# Mutating an antibody Fv against a Litorivivens protein

The starting design is an antibody Fv set against a putative polyhydroxyalkanoate system protein from Litorivivens, possibly one domain of it.

Target sequence: MSRISLSKKHNKPESDVRHMVGELVESLARRYDAKAVWEGDSSVKIDHSRLSGRLDILPGEVRVDVKLGMLAGAFKGKIESELRKALDEKLS

Starting design: VH: EVKLVESGGGLVQPGGSLSLSCAASGFTFGDYSMTWVRQPPGKALEWLALILNIYLGGTTEYSASVKGRFTISRDNSQSILYLQMNALRAEDSATYYCTRDSALLFPFDYWGQGTTLTVSS VL: DIQMTQSPASLSVSVGETVTITCRATKNADNYVAWYQQKQGRSPQLLVYAASKLADGVPSRFSGSGSGTQFSLRINSLQSEDFGNYYCQHSFSLPLTFGGGTKLEIK

Here is the predicted structure of the unmutated complex.
């Protein structure tokens, strides 16, 4: 079992970050045929047959944690790179 | 309607080469990982190769039985999947199917009708 | 590598009976097992994925179960259109492998 842990620091207002995260999560869920469910205003769980993930909105920071099943883990580096790219593009 | 149509099968001598193609329609091709699976006459299915979607960089992987001899590739602008087969052997004789899977390789939800390769001297 | 051992290799049954086909993985495959149906002269069609979830359009008389190393496909109240070959397949890790198949024939 492989894990990806990413974070992105930012100086944006919390409401802007929630909106940006909302758009990011919708795009990723559609792209990967995954389900995303908000848990309160500051956490999103992402479920897929190959991975499970969580995005947390913290003061000045967004964190993403993903657990990969064995097959998805074979592509960990590629998945991590694409997640980093998406996070950077959305929150920069 | 999702549709996959394989072509390029035929009769080839041992040691020969052949290229298969799979024309895809009815979905955004680049969003999906694709595979080739073969079935020798009267025998079980065998996975051969996969190529990941555009978001995972089109990464390829091969079964041990074909690695080094077969090359999977895709043209996302034309929605075509390819399999270049070199150094063909009699045991490569089979019906070859292209399949679509979800973004992270599960399940093979659509299959083409197959194209048949016969390798004989 | 994970190998899938499928049993029985063939089964002769009457319409209306209930059948169970099993697959054993040589190593843990969690729930990353799919089942396919292949009718004579046709390409395979997905029946079950994630061990127990029915693909769209598959009749409810089909059900899948299992996790880890033991998996089953059950067909309740067999219909005449259900005859053909059935394959399990894991997608837990590379290489992806299929079971040897089960030929389901009318008695």
């Amino acid at each position: 079992m492989s894990r990806i842990s990413l974070s992105k620091k930012h100086n944006k207002p919390e409401s802007d970050v929630r909106h940006m995260v909302g758009e990011l999560v919708e795009s990723l869920a559609r792209r990967y045929d995954a389900k995303a469910v908000w848990e309160g205003d500051s956490s999103v769980k992402i479920d897929h047959s190959r991975l499970s993930g969580r995005l947390d909105i913290l003061p000045g920071e967004v964190r993403v944690d993903v657990k990969l099943g064995m097959l998805a883990g074979a592509f960990k580096g590629k998945i991590e790179s694409e997640l980093r790219k998406a996070l950077d593009e959305k929150l920069s | 309607e999702v549709k996959l149509v394989e072509s390029g099968g035929g009769l080839v001598q041992p040691g020969g080469s052949l290229s298969l193609s799979c024309a895809a329609s009815g979905f955004t091709f680049g969003d999906y990982s694709m595979t080739w699976v073969r079935q020798p006459p009267g025998k079980a299915l065998e996975w051969l190769a996969l190529i990941l979607n555009i978001y995972l960089g089109g990464t390829t992987e091969y079964s041990a039985s074909v690695k080094g001899r077969f090359t999977i590739s895709r043209d996302n602008s034309q929605s075509i999947l390819y399999l270049q087969m070199n150094a063909l052997r009699a045991e490569d004789s089979a019906t070859y199917y292209c399949t679509r899977d979800s973004a992270l390789l599960f399940p093979f939800d659509y299959w083409g009708q197959g194209t048949t390769l016969t390798v004989s001297s | 590598d994970i190998q899938m051992t499928q049993s029985p290799a063939s089964l002769s049954v009457s319409v209306g009976e209930t059948v169970t086909i099993t697959c054993r993985a040589t190593k843990n495959a969690d729930n990353y097992v799919a089942w396919y149906q292949q009718k004579q002269g046709r390409s395979p069609q997905l029946l079950v994925y994630a061990a127990s979830k029915l693909a769209d359009g598959v009749p409810s008389r089909f059900s899948g179960s299992g996790s880890g190393t033991q998996f089953s496909l059950r067909i309740n109240s067999l219909q005449s259109e259900d005859f053909g070959n059935y394959y399990c397949q894991h997608s837990f890790s590379l290489p992806l492998t299929f079971g040897g198949g089960t030929k389901l024939e009318i008695k």

Nothing here is assayed: all structures and all effects on binding are model predictions. Numbering runs sequentially along each chain, without an antibody scheme. Binder residues are labelled heavy or light.

Heavy Leu52, Thr59 and Glu61 surround the target's helical Phe75, while heavy Leu56 rests on target Lys78 and Ile79. Heavy Tyr55 and Ala103 meet target Arg31 and Tyr32, respectively. The target loop bearing Ser49 and Arg50 lies between heavy Leu104 and Phe106 and light Tyr32 and Ser91. Light Phe92 and Leu94 cover target Met70 and Leu71.

## Round 1: heavy p.Tyr55Glu + light p.Ser93Trp

This variant, set against the running best, is a weaker predicted binder. Heavy Tyr55 in CDR-H2 lies against target Arg31, and light Ser93 in CDR-L3 grazes target Met70 and Leu71. Glutamate could pair with arginine but gives up the ring, and tryptophan adds considerable bulk. The variant has no reliable pose, so these remain guesses.

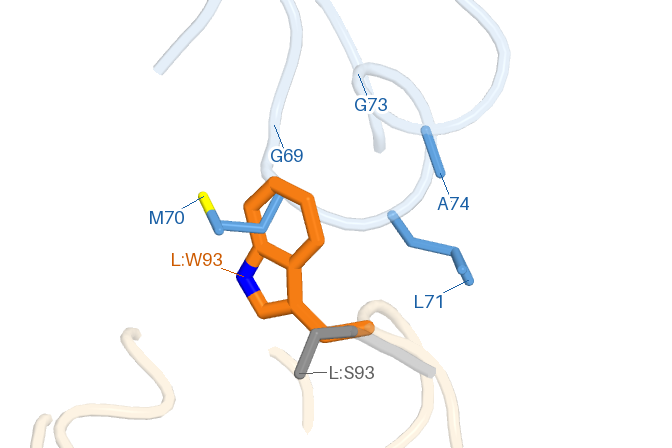
Light p.Ser93Trp near target Met70 and Leu71, overlaid on the earlier pose, with the old side chain gray, the new orange and target residues blue. Throughout, dashed lines are the polar contacts of just the one model drawn; a bond that most other predictions lack is treated as absent in the text.

## Round 2: light p.Tyr32Ala + light p.Ser91Tyr

For this variant, we'd expect weaker binding than the running best's. Light Tyr32 in CDR-L1 hydrogen-bonds to the target's Ser49 backbone and leans on Arg50, which light Ser91 binds through both backbone and side chain. The new placement is uncertain, but alanine cannot replace the ring or its hydroxyl, and tyrosine may crowd the arginine.

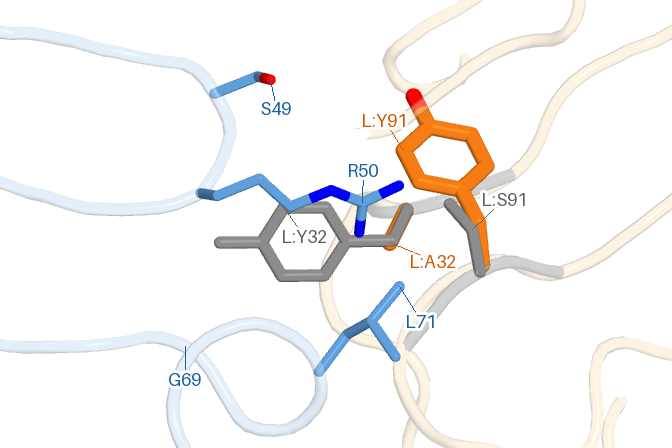
Light p.Tyr32Ala + light p.Ser91Tyr on the earlier pose, beside target Ser49 and Arg50.

## Round 3: heavy p.Leu50Ile + heavy p.Leu56Ala

If I had to sum up this pair's predicted effect in a word, it'd be worse. Heavy Leu50 only brushes target Phe75, whereas heavy Leu56 sits against target Lys78 and Ile79. Shortening the latter plausibly sacrifices hydrophobic contact, though without a trustworthy pose the isoleucine cannot be excused.

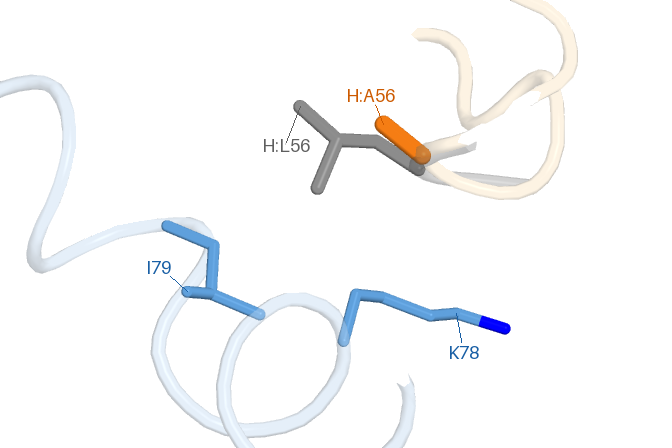
Heavy p.Leu56Ala on the earlier pose, facing target Lys78 and Ile79.

## Round 4: heavy p.Ala103Gly + heavy p.Phe106Tyr

Predicted target affinity for this variant versus the running best: lower. Both positions are in CDR-H3, with heavy Ala103 against target Tyr32 and heavy Phe106 against target Arg50. Glycine removes a methyl and may loosen the loop, while tyrosine adds a hydroxyl needing a partner. The new contacts are unresolved.

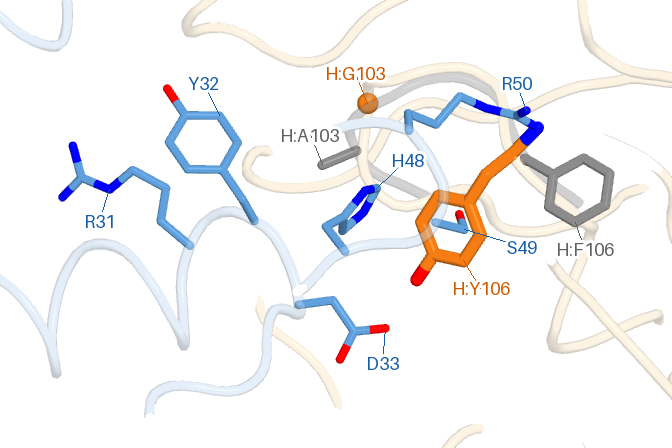
Heavy p.Ala103Gly + heavy p.Phe106Tyr near target Tyr32 and Arg50.

## Round 5: heavy p.Tyr55Asp + heavy p.Phe106Lys + light p.Ser93Tyr

With these mutations, predicted binding worsens relative to the running best. The heavy-chain rings lying on target Arg31 and Arg50 give way to charges, and light position 93 grows beside target Met70. Lysine might repel Arg50, but the model settles on no arrangement that would confirm this.

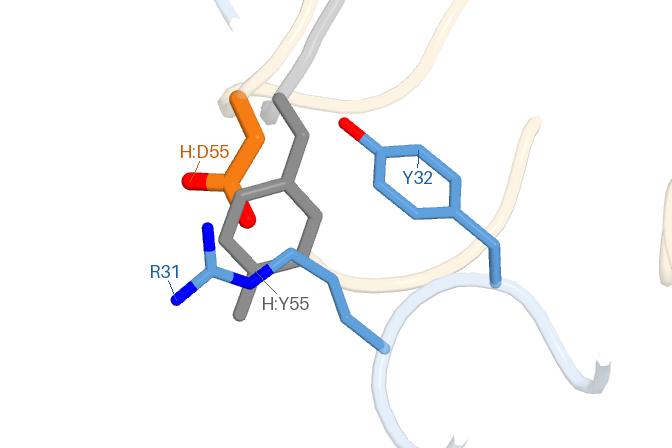
Heavy p.Tyr55Asp on the earlier pose, near target Arg31 and Tyr32.

## Round 6: light p.Tyr32Gln + light p.Ser91Gln + light p.Leu96Trp

Set against the running best, this variant is modelled as a weaker binder. Glutamines can hydrogen-bond, but may miss the geometry that light Tyr32 and Ser91 offer target Ser49 and Arg50. Light Leu96, scarcely reaching target Leu71, also becomes much larger. No dependable pose emerges.

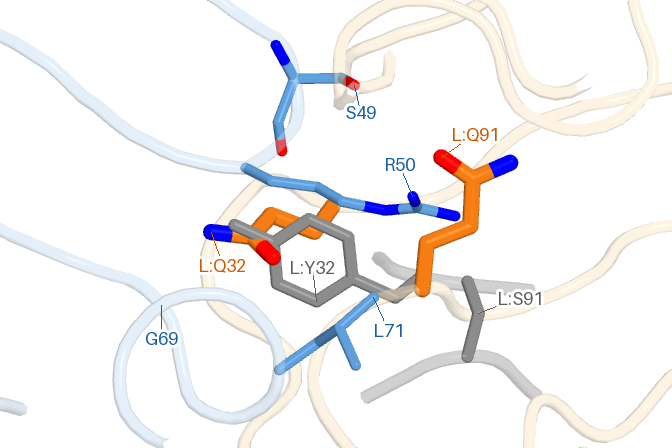
Light p.Tyr32Gln + light p.Ser91Gln around target Ser49 and Arg50.

## Round 7: heavy p.Leu105Val + heavy p.Phe106Lys + light p.Tyr32Asn

Here we'd expect binding to be weaker than the running best's. All three positions border target Arg50, heavy Leu105 only marginally. Removing two rings and adding a positive charge probably makes a poorer home for arginine, although the variant cannot be placed with confidence.

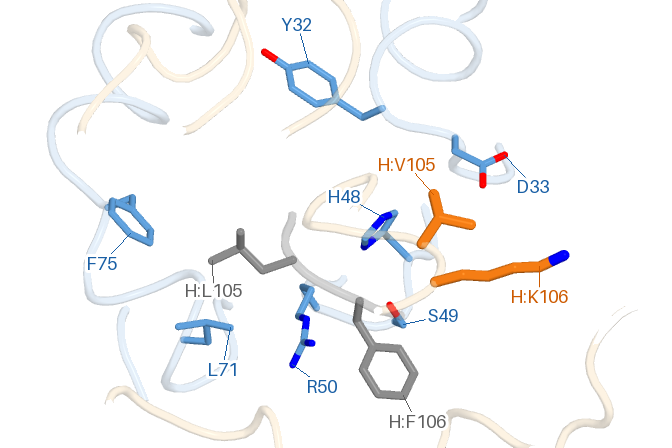
Heavy p.Leu105Val + heavy p.Phe106Lys on the earlier pose, near target Arg50 and Leu71.

## Round 8: heavy p.Leu56Tyr + heavy p.Ser102Lys

In a word, the prediction against the running best is better. Heavy Ser102 has no steady target contact, whereas lysine reaches the target's loop residue Asp33 and forms a salt bridge. Heavy Tyr56 keeps contact with target Ile79 and trades Lys78 for Tyr32.

Nearby, the heavy Tyr55 backbone gains a hydrogen bond to target Tyr32, and heavy Leu104 shifts from target Leu51 to Phe75. The charge pair is an appealing explanation, but neither mutation is tested alone. Both carry forward into the new running best.

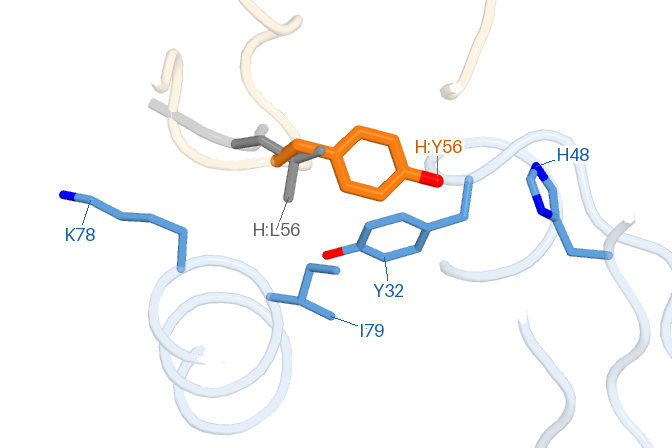
Heavy p.Leu56Tyr among target Tyr32, Lys78 and Ile79.

## Round 9: heavy p.Thr59Met + light p.Tyr32Arg

Computed affinity for this variant versus the running best: lower. Heavy Thr59 abuts target Phe75, where methionine may be too long. Arginine at light position 32 replaces the ring beside target Arg50 with a like charge. Both ideas are tentative, since the pose is uncertain.

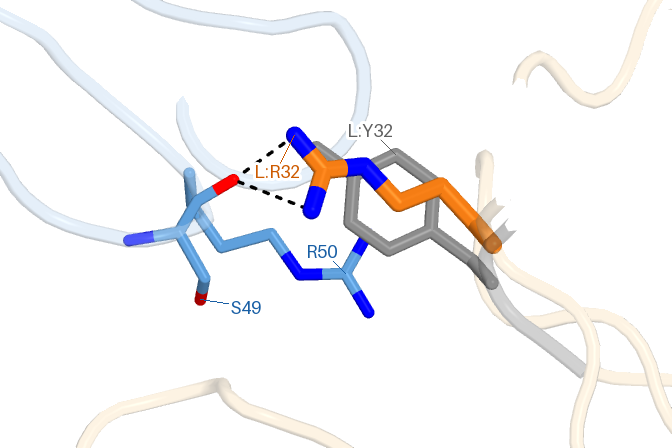
Light p.Tyr32Arg beside target Ser49 and Arg50.

## Round 10: heavy p.Tyr55His + heavy p.Phe108Met + light p.Phe92Tyr

This combination sharply worsens predicted binding relative to the running best. Heavy Tyr55 now lies against target Arg31 and Tyr32, and histidine offers a smaller, more polar ring. Heavy Phe108 has no steady target contact but could support CDR-H3. Light Phe92, on target Met70, gains a hydroxyl. With no credible pose, the cause stays open.

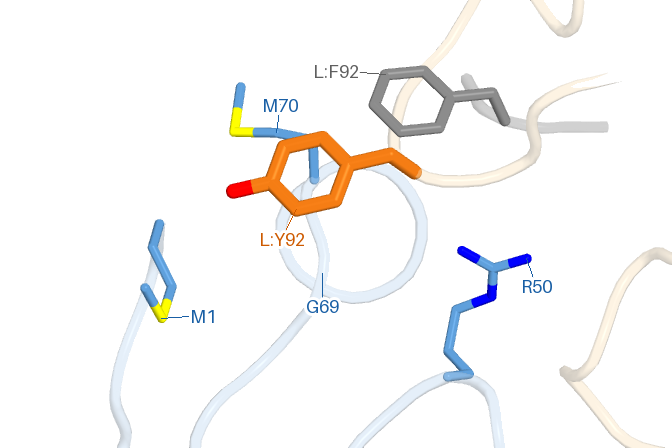
Light p.Phe92Tyr near target Arg50 and Met70.

## Round 11: heavy p.Tyr55His + light p.Ser91Tyr + light p.Phe92Tyr

This variant, beside the running best, is a far weaker predicted binder. It repeats two of the previous mutations, leaves heavy Phe108 intact and removes the light Ser91 hydroxyl that bonds to target Arg50. Its placement is again unreliable, but a large loss evidently can occur without changing heavy position 108.

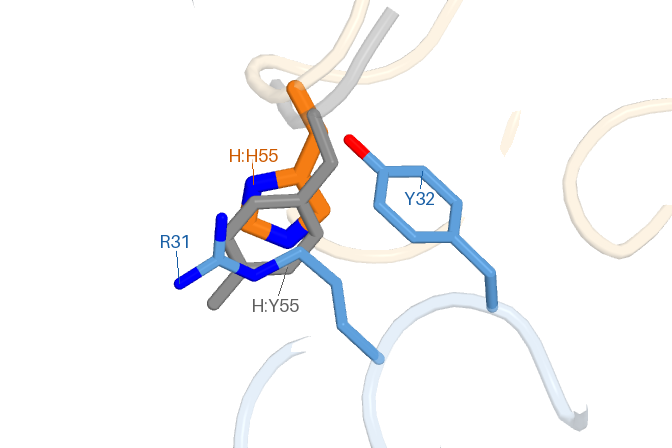
Heavy p.Tyr55His next to target Arg31 and Tyr32.

## Round 12: heavy p.Tyr55Gln + heavy p.Lys102His

For this pair, we'd expect much weaker binding than the running best's. Glutamine removes the ring against target Arg31 and Tyr32. Histidine, shorter than lysine and mostly neutral, is unlikely to preserve the salt bridge to target Asp33. The model offers no firm pose to check either inference.

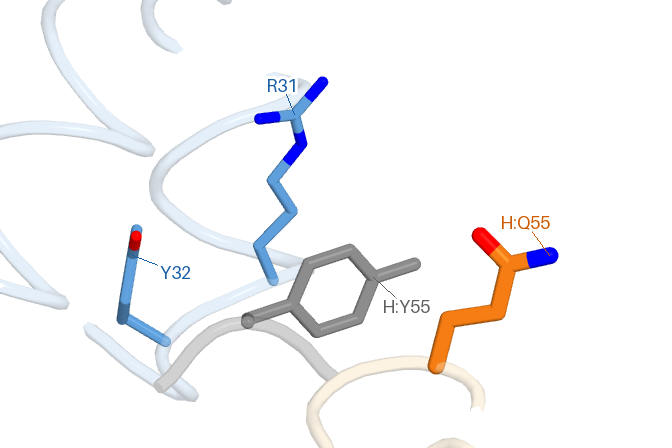
Heavy p.Tyr55Gln on the earlier pose, by target Arg31 and Tyr32.

## Round 13: heavy p.Thr59Val + heavy p.Leu104Trp + heavy p.Leu105Pro

Summed up briefly, the prediction is far worse than for the running best. Heavy Thr59 and Leu104 touch target Phe75, the leucine also meets Ala72, and the backbones of heavy Leu104 and Leu105 hydrogen-bond to target Arg50. Valine drops a hydroxyl, tryptophan adds bulk and proline constrains the backbone. Distortion of CDR-H3 is plausible, though the structure is too uncertain to show it.

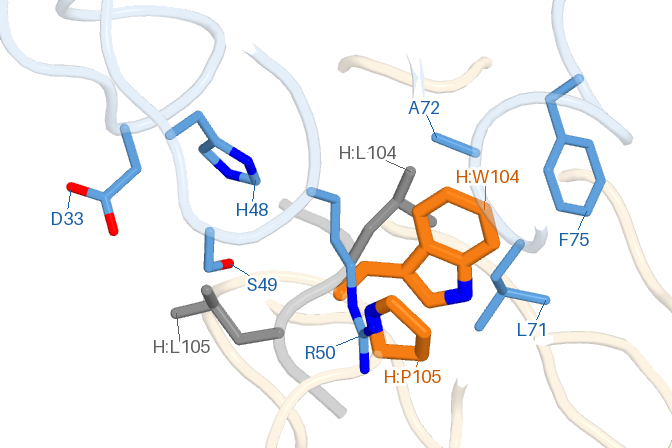
Heavy p.Leu104Trp + heavy p.Leu105Pro near target Arg50, Ala72 and Phe75.

## Round 14: heavy p.Tyr55Met + light p.Tyr32Leu

Predicted affinity for this variant versus the running best: much lower. The tyrosines facing target Arg31 and Arg50 both become nonaromatic, and the light chain loses the hydroxyl that bonds to target Ser49. No convincing pose results, and hydrophobicity alone seems insufficient at one or both sites.

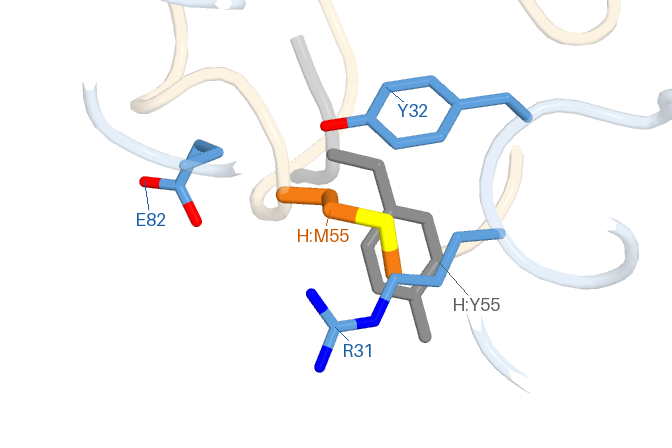
Heavy p.Tyr55Met on the earlier pose, near target Arg31, Tyr32 and Glu82.

## Round 15: heavy p.Asn53Asp + heavy p.Tyr56Leu + light p.Phe92Tyr

With this combination, predicted binding improves greatly over the running best. Heavy Asp53 just reaches target Tyr32, where asparagine has no steady contact. Heavy Leu56, the starting residue, returns to target Lys78 and Ile79. Light Tyr92 keeps the contact with target Met70 and regains the starting design's backbone-to-backbone hydrogen bond with Leu71.

Heavy Ala103 settles against target Tyr32 as heavy Tyr55 loses its packing and hydrogen bond there. Heavy Lys102 packs less against target Asp33 but retains the salt bridge. These modest shifts do not fully explain so large a gain, and no single mutation can claim it. All three carry forward, so light Tyr92, present in two earlier losses, is compatible with a gain in other company.

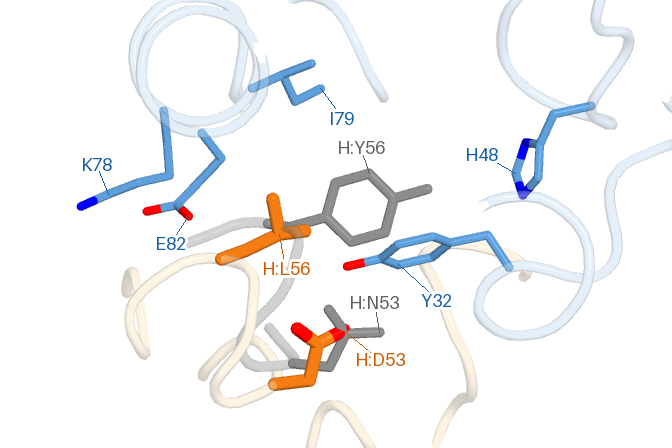
Heavy p.Asn53Asp + heavy p.Tyr56Leu near target Tyr32, Lys78 and Ile79.

## Round 16: heavy p.Tyr55His + light p.Ser91Tyr

Set against the running best, this variant is computed to be a much weaker binder. Heavy His55 stays on target Arg31 and adds a hydrogen bond to it. Light Tyr91 keeps its backbone bond to target Arg50 but loses serine's side-chain bond. Arg50 also gains a backbone partner in light Tyr92 while losing heavy Leu105. That rearrangement may cost more than the new bonds supply.

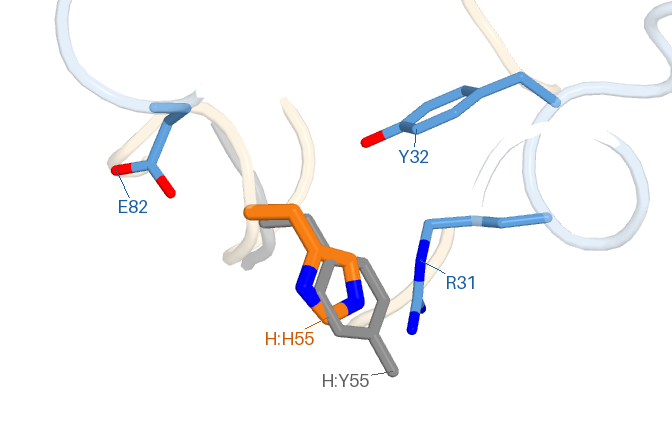
Heavy p.Tyr55His with target Arg31, Tyr32 and Glu82.

## Round 17: heavy p.Lys102Ser + heavy p.Ala103Trp + light p.Leu94Val

For this variant, we'd expect far weaker binding than the running best's. Serine cannot form the salt bridge to target Asp33. Heavy Ala103 fits against target Tyr32 and bonds through its backbone to the target's strand residue His48, perhaps leaving no room for tryptophan. Valine shortens light Leu94's reach toward target Leu71. The new contacts cannot be read reliably.

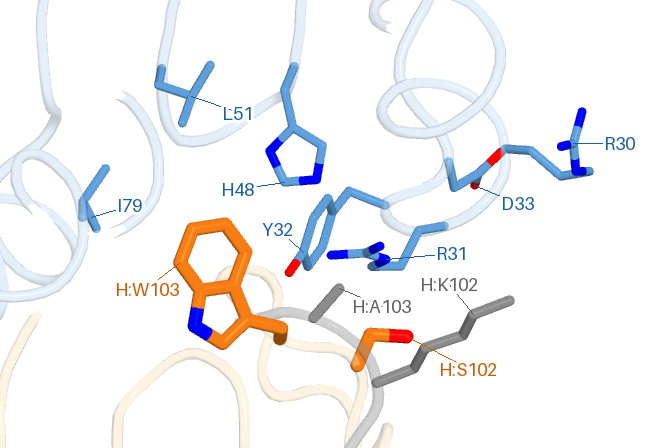
Heavy p.Lys102Ser + heavy p.Ala103Trp near target Tyr32, Asp33 and His48.

## Round 18: heavy p.Asp53Met + light p.Tyr32Ser + light p.Ser93Ile

If I had to sum up the prediction against the running best, it'd be much worse. Heavy Met53 and light Ile93 turn glancing contacts into packing against target Tyr32 and Met70, respectively. Light Ser32 hydrogen-bonds to target Arg50 but gives up tyrosine's bond to Ser49 and its packing on both residues. Heavy Leu50 also loses contact with target Phe75. The added packing apparently fails to compensate.

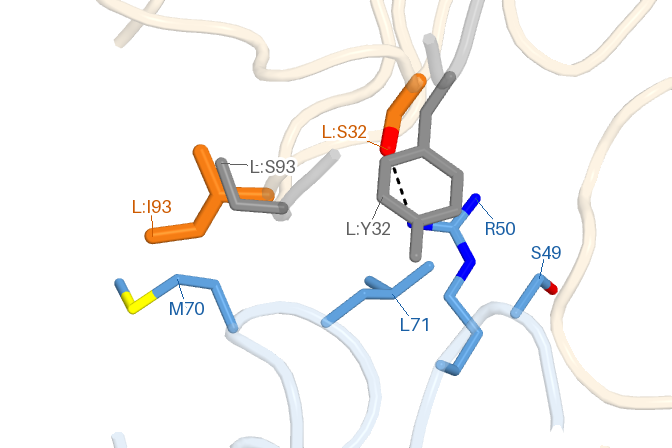
Light p.Tyr32Ser + light p.Ser93Ile near target Ser49, Arg50 and Met70.

## The resulting design

The overall best comes from round 15 and differs from the start by heavy p.Asn53Asp + heavy p.Ser102Lys + light p.Phe92Tyr. It is predicted to bind far better than the start, with moderate confidence in the modelled interface.

Final design: VH: EVKLVESGGGLVQPGGSLSLSCAASGFTFGDYSMTWVRQPPGKALEWLALILDIYLGGTTEYSASVKGRFTISRDNSQSILYLQMNALRAEDSATYYCTRDKALLFPFDYWGQGTTLTVSS VL: DIQMTQSPASLSVSVGETVTITCRATKNADNYVAWYQQKQGRSPQLLVYAASKLADGVPSRFSGSGSGTQFSLRINSLQSEDFGNYYCQHSYSLPLTFGGGTKLEIK

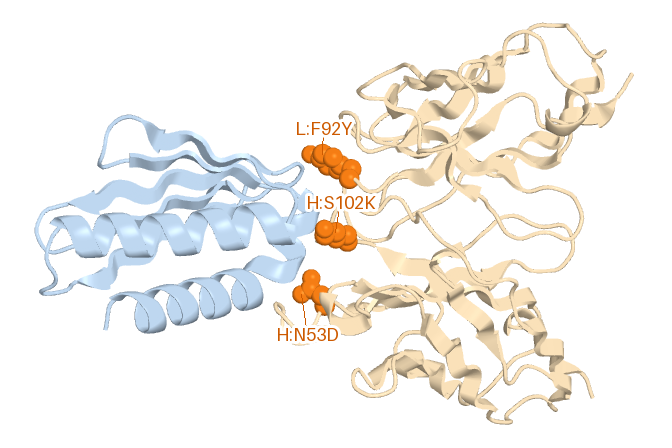
The whole final complex, target pale blue and binder pale orange, with side chains differing from the start as orange spheres.

## What this target wants from a binder

Every round combines mutations, so single-position preferences are inferences. Around target Ser49 and Arg50, the predictions favor an aromatic ring with a hydroxyl at light Tyr32, a small hydrogen-bonding side chain at light Ser91, and an undisturbed backbone at heavy Leu104 and Leu105. Near target Arg31, Tyr32 and Asp33, they favor aromatic heavy Tyr55, compact heavy Ala103 and positive heavy Lys102. Heavy Asp53 accompanies the best result, with no clear role.

On the target's helical patch, the favored design uses mostly hydrophobic packing. Heavy Leu50, Leu52 and Leu104, alongside Thr59 and Glu61, surround target Phe75, and heavy Leu56 meets Lys78 and Ile79. Light Tyr92 covers target Met70, while light Leu94 and heavy Phe106 cover Leu71.

The predictions argue against replacing heavy Tyr55 or light Tyr32, placing positive charge beside target Arg50, or enlarging light Ser91, light Ser93 or heavy Ala103. A new hydrogen bond or hydrophobic contact is no assurance of better predicted binding when the hold on the target's Ser49–Arg50 loop is disturbed.